The target is a DUF7674 domain-containing protein from Actinomycetes. Its binding site spans several helices and loops, mixing acidic side chains and arginines with hydrophobic and aromatic surface.

The target sequence: MITADEVMRLLLVAAPSSAGIWDESGSDPTDDVEDRLHYVDASAFARHLVGQLQAGATGELSAAFDAIERLHLEGDDGVRELATIGYLEGLQSAASRAGVEASEIEAYLGPESLRWWRGLDVFWSGGAPVVRPQD

The starting design, a 90-residue minibinder: MTEEEIRELIERYAGGNPKMLEKLFEEVEKGDNARAMLIYILRQIEKRKKRKDEKSRKIIKVLEALLERILERNGWSEDDLRKLNLFDPV

The predicted pose of the binder on its target:
Amino acid sequence: MITADEVMRLLLVAAPSSAGIWDESGSDPTDDVEDRLHYVDASAFARHLVGQLQAGATGELSAAFDAIERLHLEGDDGVRELATIGYLEGLQSAASRAGVEASEIEAYLGPESLRWWRGLDVFWSGGAPVVRPQD
Amino acid sequence: MTEEEIRELIERYAGGNPKMLEKLFEEVEKGDNARAMLIYILRQIEKRKKRKDEKSRKIIKVLEALLERILERNGWSEDDLRKLNLFDPV
């Protein structure tokens, strides 16, 4: 199973251009507030991928989205939640802000990621009380 | 609560290492991932409520101020908060 501590490395391997994002992710695990700011990292990574898509710099995108698919398939409970509520949610928000069509992101999503992406859409539209994977 | 008041709370209650709370506040102020920040903050409040010391209570006050900030900026209510349910990974 992929643990939260492994996520940064997996995404950096998939998308080396993201190296600058991760400088802030090494927060002290003994801090009373937070061991790690995983959701802040996810938001920043999502903005990075959307920026690459906007710029036509698509060389890393398939590998990055395959890594996110691995988080859904191989992650522990916390990592699977992070993949959906952090990374996919971040992608939906970043795409909306940038004026990027959702279908452009959807084209890169693996099968499990796509089920959760649709689940987010249903949840935010008021169609479900919790985020569920949607076939 | 105002942005200045929240920064003062962070300085006072972060226990000498405000870095994590400051980063969280900066992300909240960007406002481009409000839904994820809201869920994260709610989980952090719940996690820290299980601890029974004064330091945890102070951090919860900061987290609650950030929560209110997100709700205000997005025009969300307590009813909207109930709809932002915790993700169930199973």

Nothing here is measured: every structure and every effect on binding is a prediction. Each mutant is built on, and compared with, the best design so far, called the reference.

## Mutant 1: N17H

Does N17H improve or worsen binding? Neither; it is predicted to be neutral. The binder's loop residue Asn17 only grazes target Asp28, and histidine only grazes target Asp35. Neither side chain really engages, and the starting design remains the reference.

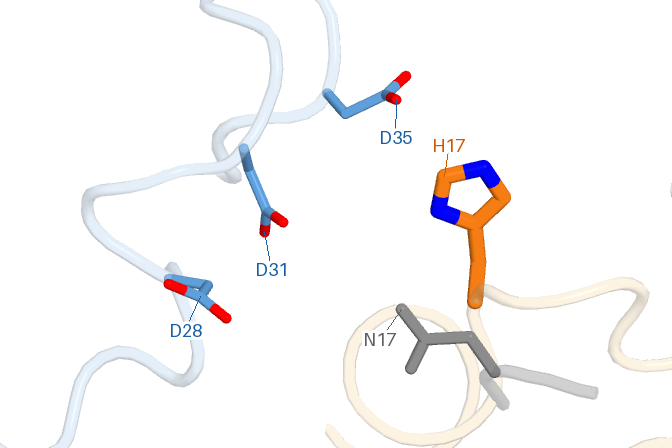
N17H near target Asp28, Asp31 and Asp35, with the old side chain gray, the new one orange and target residues blue. In every panel, a dashed line is a polar contact in that particular model; the text follows the consensus of the predictions, so the two can differ.

## Mutant 2: L21F/Y40F/R43Q/I59V

Does L21F/Y40F/R43Q/I59V cost us any binding? No, predicted binding holds. Binder positions 21 and 59 make no lasting target contact before or after. In helix 3, Phe40 keeps the tyrosine's contact with target Tyr39 and adds target Arg36, while Gln43 replaces a salt bridge to target Glu81 with a hydrogen bond. The same partners stay engaged, and the reference stands.

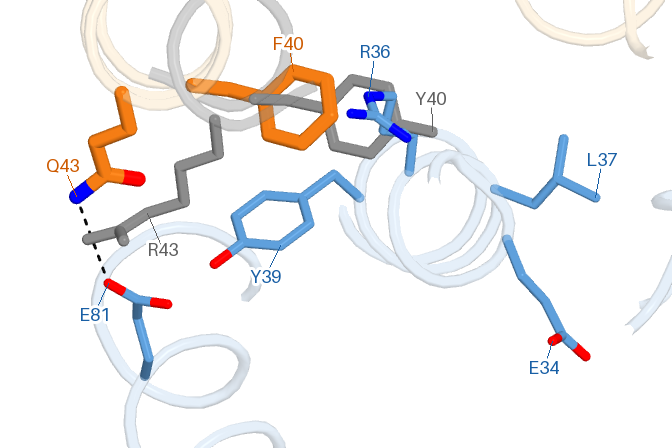
Y40F and R43Q with target Glu34, Arg36, Leu37, Tyr39 and Glu81.

## Mutant 3: K55I

In which direction does K55I push binding? Nowhere much, in the prediction. Neither lysine nor isoleucine at this helix 4 position holds on to the target, so trading charge for grease has little to act on. The mutation is not kept.

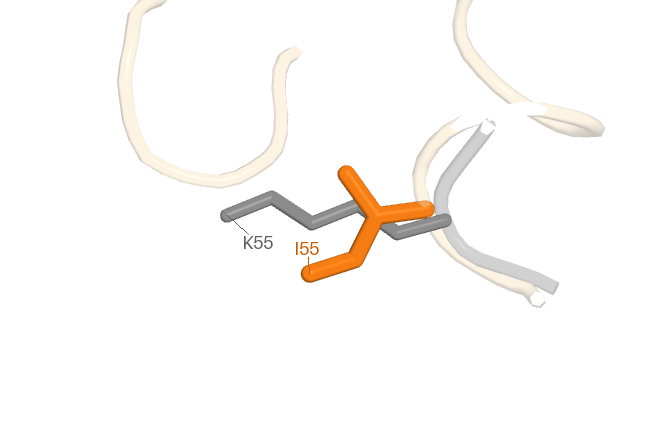
K55I, with the old binder laid onto the new pose and no target residue near enough to draw.

## Mutant 4: K47R/L86A

Does K47R/L86A give better affinity than the reference? Yes, far better predicted affinity. In the binder's helix 3, Lys47 forms a salt bridge with target Asp35, whereas arginine lies against target Glu34. In the binder's last loop, Leu86 merely brushes target Val130, but alanine settles against it, perhaps because a smaller side chain lets the loop approach. This mutant cannot divide the credit, and both mutations enter the new reference.

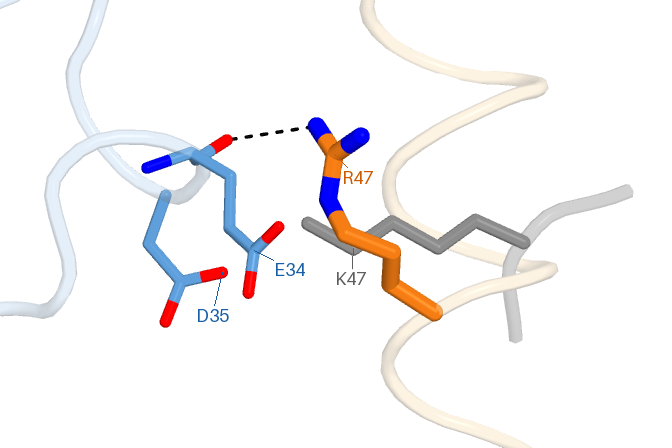
K47R beside target Glu34 and Asp35.

## Mutant 5: K30N/R35K/R47K/A86S

Is K30N/R35K/R47K/A86S a gain-of-affinity combination? No, predicted affinity falls sharply, and the binder can no longer be placed reliably. In the reference, binder Lys30 sits near target Arg47, binder Arg35 pairs with target Glu89 and touches Phe123 and Trp124, and binder Arg47 and Ala86 meet target Glu34 and Val130. Any of these changes could be responsible, and all are dropped.

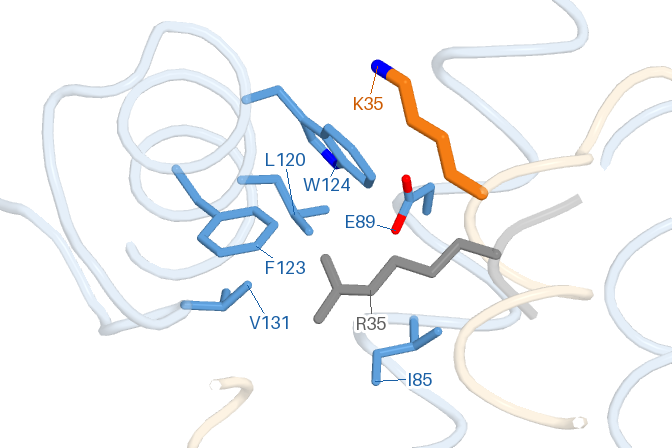
R35K with target Ile85, Glu89, Leu120, Phe123, Trp124 and Val131.

## Mutant 6: N33Q/P89T

Would N33Q/P89T make the complex more or less stable? Less stable, as modelled, so it is set aside. The binder's loop residue Asn33 hydrogen-bonds to target Ser43 and the backbone of target Gly86. The longer glutamine just leans on Ser43. Binder position 89 stays peripheral with either proline or threonine. The lost hydrogen bonds are the likelier cause, though neither mutation is tested alone.

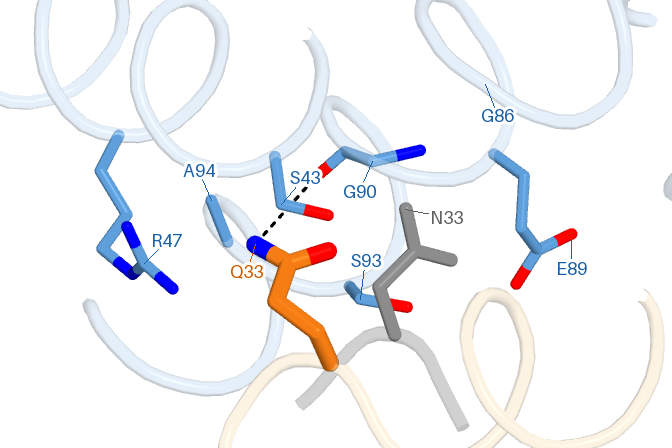
N33Q among target Ser43, Arg47, Gly86, Glu89, Gly90, Ser93 and Ala94.

## Mutant 7: R35K

Does R35K alone improve or worsen binding? It greatly worsens predicted binding, leaving no trustworthy pose. Arg35, in the binder's helix 3, pairs with target Glu89 while lying against target Phe123 and Trp124. Lysine keeps the charge but lacks the flat, hydrogen-bonding head, which suggests that shape matters here. This mutation would be enough to explain mutant 5, and it is discarded.

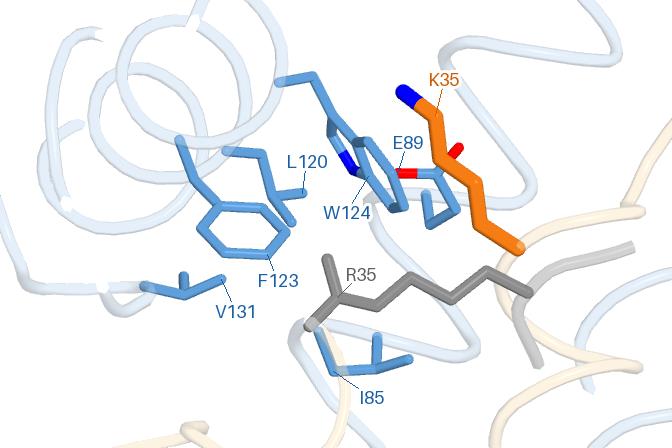
R35K near target Ile85, Glu89, Phe123 and Trp124.

## Mutant 8: K30R

Does K30R cost us any binding? No, it is predicted to gain binding, and it joins the reference. Lys30, in the binder's helix 2, sits close to the like charge of target Arg47. Arginine shares that problem but also rests against target Arg47, and its backbone hydrogen-bonds to target Arg97. Arginines can stack despite their charge, which may explain the advantage.

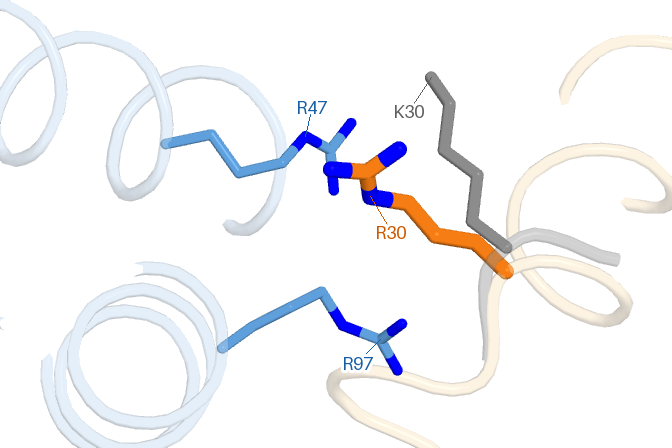
K30R with target Arg47 and Arg97.

## Mutant 9: R43K

In which direction does R43K push binding? Predicted binding stays put. Lysine at binder position 43 makes the same salt bridge to target Glu81 as arginine, so this contact seems indifferent to which supplies the charge. The reference keeps Arg43.

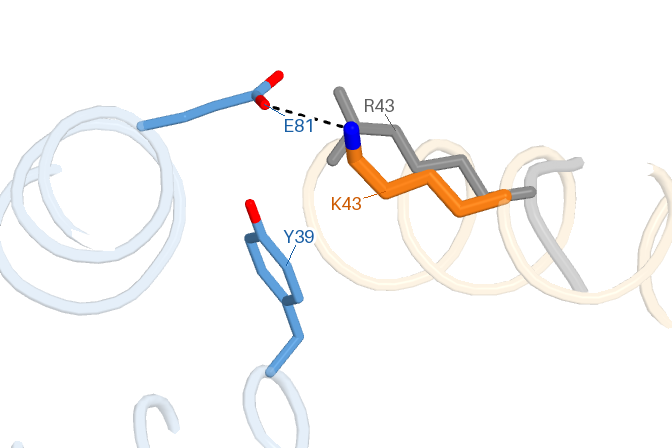
R43K beside target Tyr39 and Glu81.

## Mutant 10: R35E/F87M

Does R35E/F87M give better affinity than the reference? No, predicted affinity is far poorer, with no dependable pose. Glutamate at binder position 35 would face target Glu89 with a like charge. Methionine removes the binder's Phe87 ring, which nestles among target Glu81, Thr84, Ile85, Trp116 and Val131. Either could be damaging, and neither is kept.

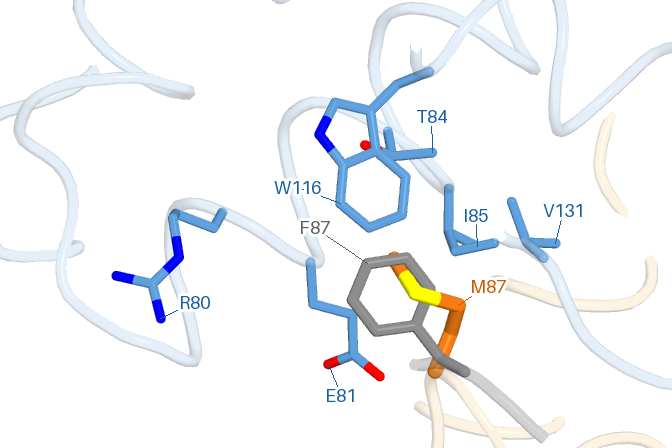
F87M amid target Arg80, Glu81, Thr84, Ile85, Trp116 and Val131.

## Mutant 11: R51D

Is R51D a gain-of-affinity mutation? No, it reduces predicted affinity. Arg51, in the binder's helix 3, forms a salt bridge with target Asp35. Aspartate loses hold of the target, and binder Gln44 also loses its hydrogen bond to that Asp35. An acid is probably unwelcome beside this acidic stretch, so Arg51 stays.

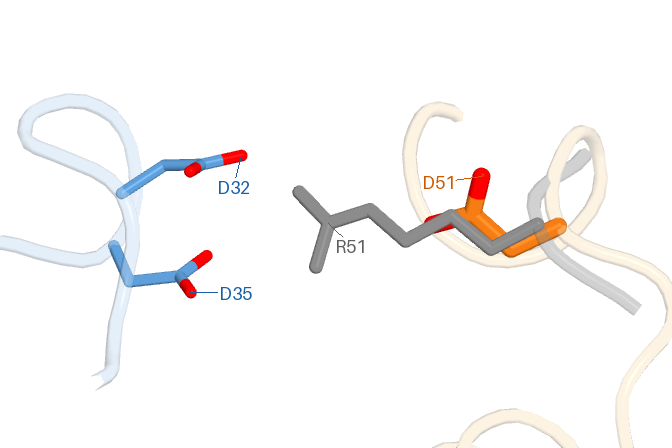
R51D near target Asp32 and Asp35.

## Mutant 12: R43Y

Would R43Y make the complex more or less stable? Much less stable, by prediction. Tyrosine at binder position 43 gives up the salt bridge to target Glu81 and finds no replacement, and binder Gln44 again lets go of target Asp35. Lysine and glutamine both reach Glu81, so the position appears to need a flexible polar side chain. The reference is unchanged.

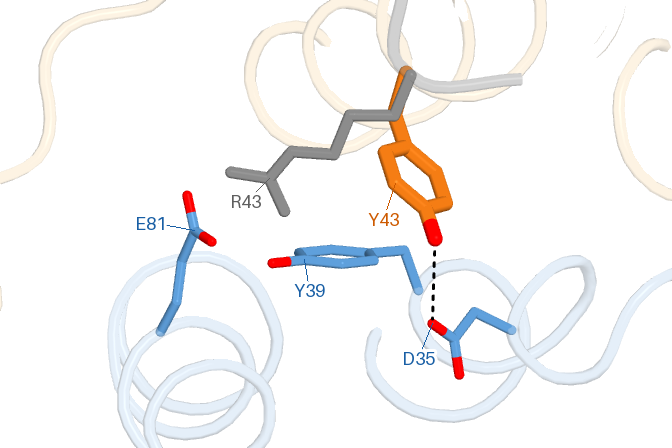
R43Y with target Asp35, Tyr39 and Glu81.

## Mutant 13: E27T/R51K

Does E27T/R51K improve or worsen binding? It worsens predicted binding a great deal and is dropped. In the binder's helix 2, threonine keeps Glu27's contact with target Val40 but loses its salt bridge to target Arg47. Binder Lys51 still finds an acid, target Asp32 in place of Asp35. Binder Asn33 also loses its hydrogen bond to target Ser43. The missing glutamate is the stronger suspect, but it is not isolated.

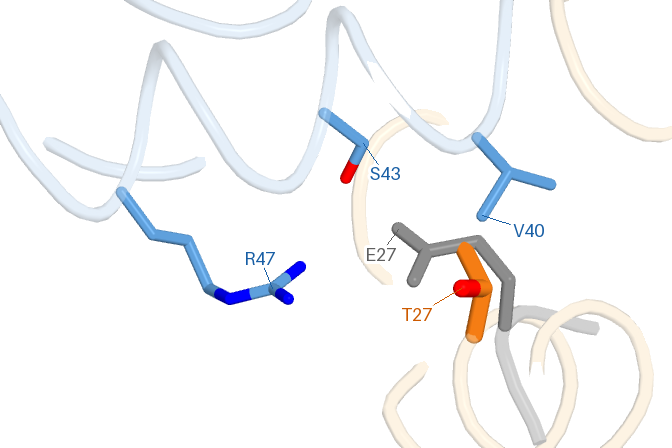
E27T with target Val40, Ser43 and Arg47.

## Mutant 14: R47M/A86W

Does R47M/A86W cost us any binding? Yes, some predicted binding is lost. Methionine at binder position 47 still touches target Glu34 but cannot form the salt bridge arginine makes in the current reference. Binder Arg51 also loses its bridge to target Asp35. Tryptophan at binder position 86 touches target Val130, as alanine does. Weaker charge pairing may be to blame, though bulk could contribute, and neither mutation is kept.

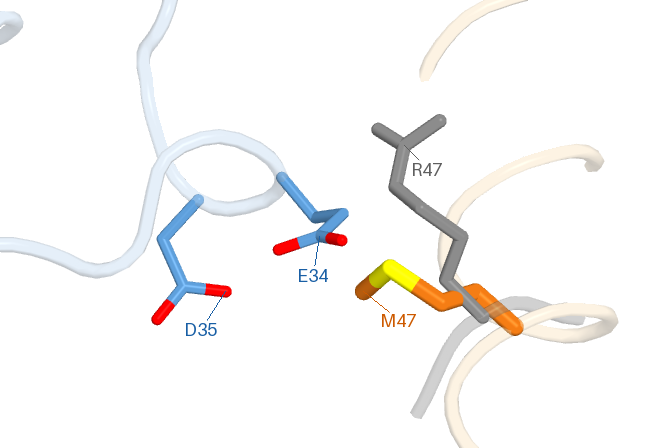
R47M next to target Glu34 and Asp35.

## Mutant 15: R43K/K55R/P89N/V90Q

In which direction does R43K/K55R/P89N/V90Q push binding? Upward, in the prediction, and all four mutations enter the reference. Binder Lys43 keeps the bridge to target Glu81, and position 55 remains out of contact. At the binder's tail, Pro89 and Val90 only skim the target. Gln90 makes no lasting contact in this model, but Asn89 hydrogen-bonds to target Arg80 and the backbone of target Asp77. Proline's side chain cannot do that, making P89N the likeliest contributor, though it is never tested alone.

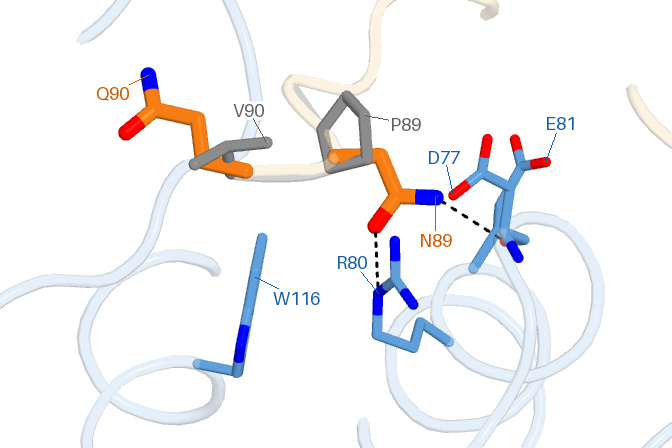
P89N and V90Q with target Asp77, Arg80, Glu81 and Trp116.

## Mutant 16: A86L

Does A86L give better affinity than the reference? No, far poorer predicted affinity. Binder Ala86 sits against target Val130, while leucine loses that contact and only grazes target Val131. This reversal suggests that L86A contributed to mutant 4's gain. Size alone may not explain it, since tryptophan keeps the Val130 contact in mutant 14. Alanine stays.

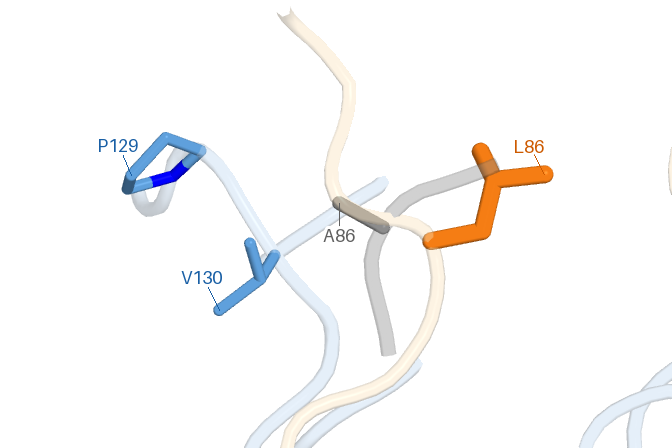
A86L beside target Pro129 and Val130.

## Mutant 17: R35H

Is R35H a gain-of-affinity mutation? Yes, predicted affinity improves, and it joins the reference. Histidine at binder position 35 keeps arginine's contacts with target Ile85 and Trp124, gives up Phe123, and meets target Glu89 through a hydrogen bond instead of a salt bridge. Nearby, binder Ala36 gains contact with target Ile85, and binder Ile39 with target Tyr39. Given lysine's result, a flat hydrogen-bonding group seems to matter more than positive charge, and the compact ring may let helix 3 sit closer.

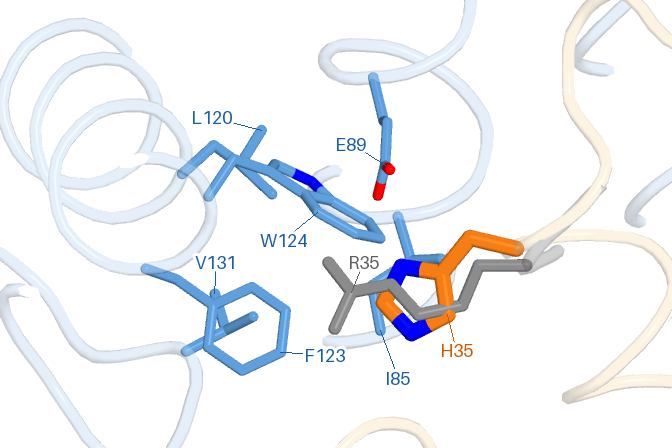
R35H with target Ile85, Glu89, Leu120, Phe123, Trp124 and Val131.

## Mutant 18: K23H/R30H/D32T/D88M

Would K23H/R30H/D32T/D88M make the complex more or less stable? Less stable, as computed. The binder's His23 loses lysine's close contact with target Gly26 and Leu37, and His30 loses arginine's hold on target Arg47 and Arg97. Binder Thr32 trades a salt bridge with target Arg47 for a hydrogen bond, while binder Met88 touches target Arg132 without aspartate's charge pairing. New contacts, such as Met88 with target Val130, apparently fail to compensate. No single mutation can be blamed, and none is kept.

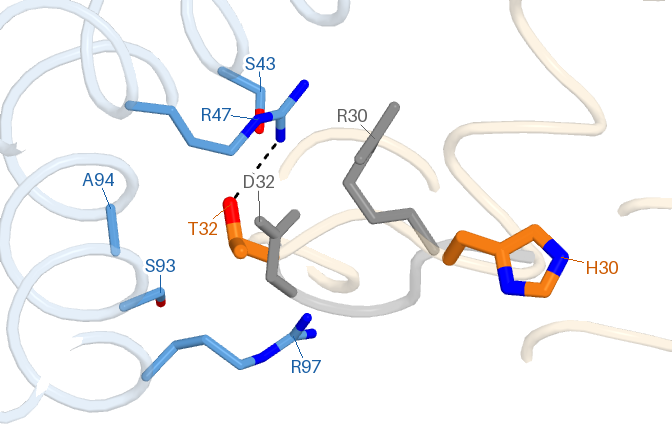
D32T and R30H with target Ser43, Arg47, Ser93, Ala94 and Arg97.

## Mutant 19: A36L

Does A36L improve or worsen binding? It greatly worsens predicted binding and is discarded. Ala36, in the binder's helix 3, fits against target Tyr39 and Ile85. Leucine keeps Tyr39 but shifts from Ile85 to target Ser43 and Gly86. Binder Asn33 loses its hydrogen bond to Gly86, and binder Asp32 its salt bridge to target Arg47. The larger side chain probably crowds a tight spot and displaces the neighboring loop.

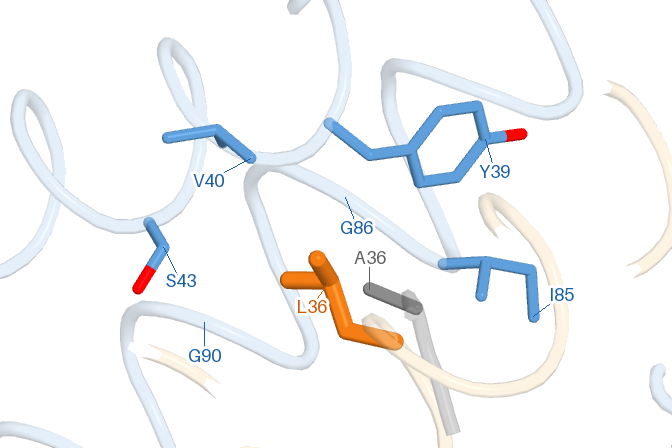
A36L among target Tyr39, Val40, Ser43, Ile85, Gly86 and Gly90.

## What the target wants

The best design is mutant 17, which carries K30R/R35H/R43K/K47R/K55R/L86A/P89N/V90Q. It has a confidently modelled interface and is predicted to bind far better than the starting design.

Its sequence: MTEEEIRELIERYAGGNPKMLEKLFEEVERGDNAHAMLIYILKQIERRKKRKDERSRKIIKVLEALLERILERNGWSEDDLRKLNAFDNQ

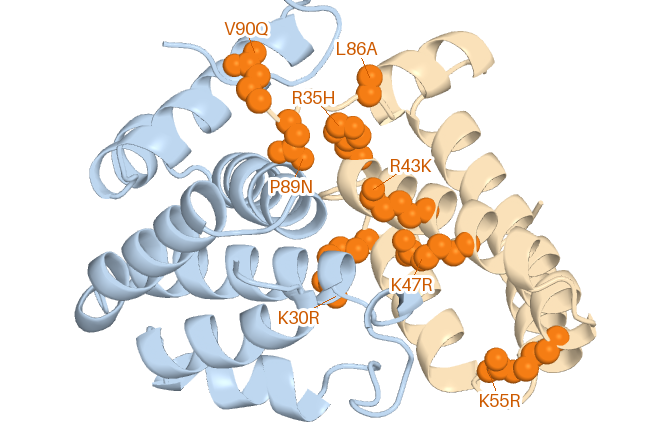
The final complex, with the target pale blue, the binder pale orange and side chains that differ from the start as orange spheres.

At the center, the predictions favor a close fit. Binder position 35 does best with histidine, and next best with arginine, between target Glu89 and Trp124. Alanine suits binder position 36 against target Tyr39 and Ile85, and position 86 against target Val130. The binder's Met37, Ile39, Tyr40, Leu84 and Phe87 supply much of the remaining hydrophobic contact, though none is tested alone.

Around that center, the predictions favor matched polar partners. Binder position 43 takes lysine or arginine, and apparently glutamine, to reach target Glu81. Arginines at binder positions 47 and 51 meet target Asp32, Glu34 and Asp35, and another at position 30 lies against target Arg47. On evidence from combined mutations, they also favor acids at binder positions 27, 32 and 88 for target Arg47 and Arg132, and asparagines at 33 and 89 for hydrogen bonding.

The choices to avoid in the binder, by these predictions, are lysine at 35, leucine at 36 or 86, tyrosine at 43 and aspartate at 51. The changes tried alone at positions 17 and 55, which hardly engage the target, make little predicted difference.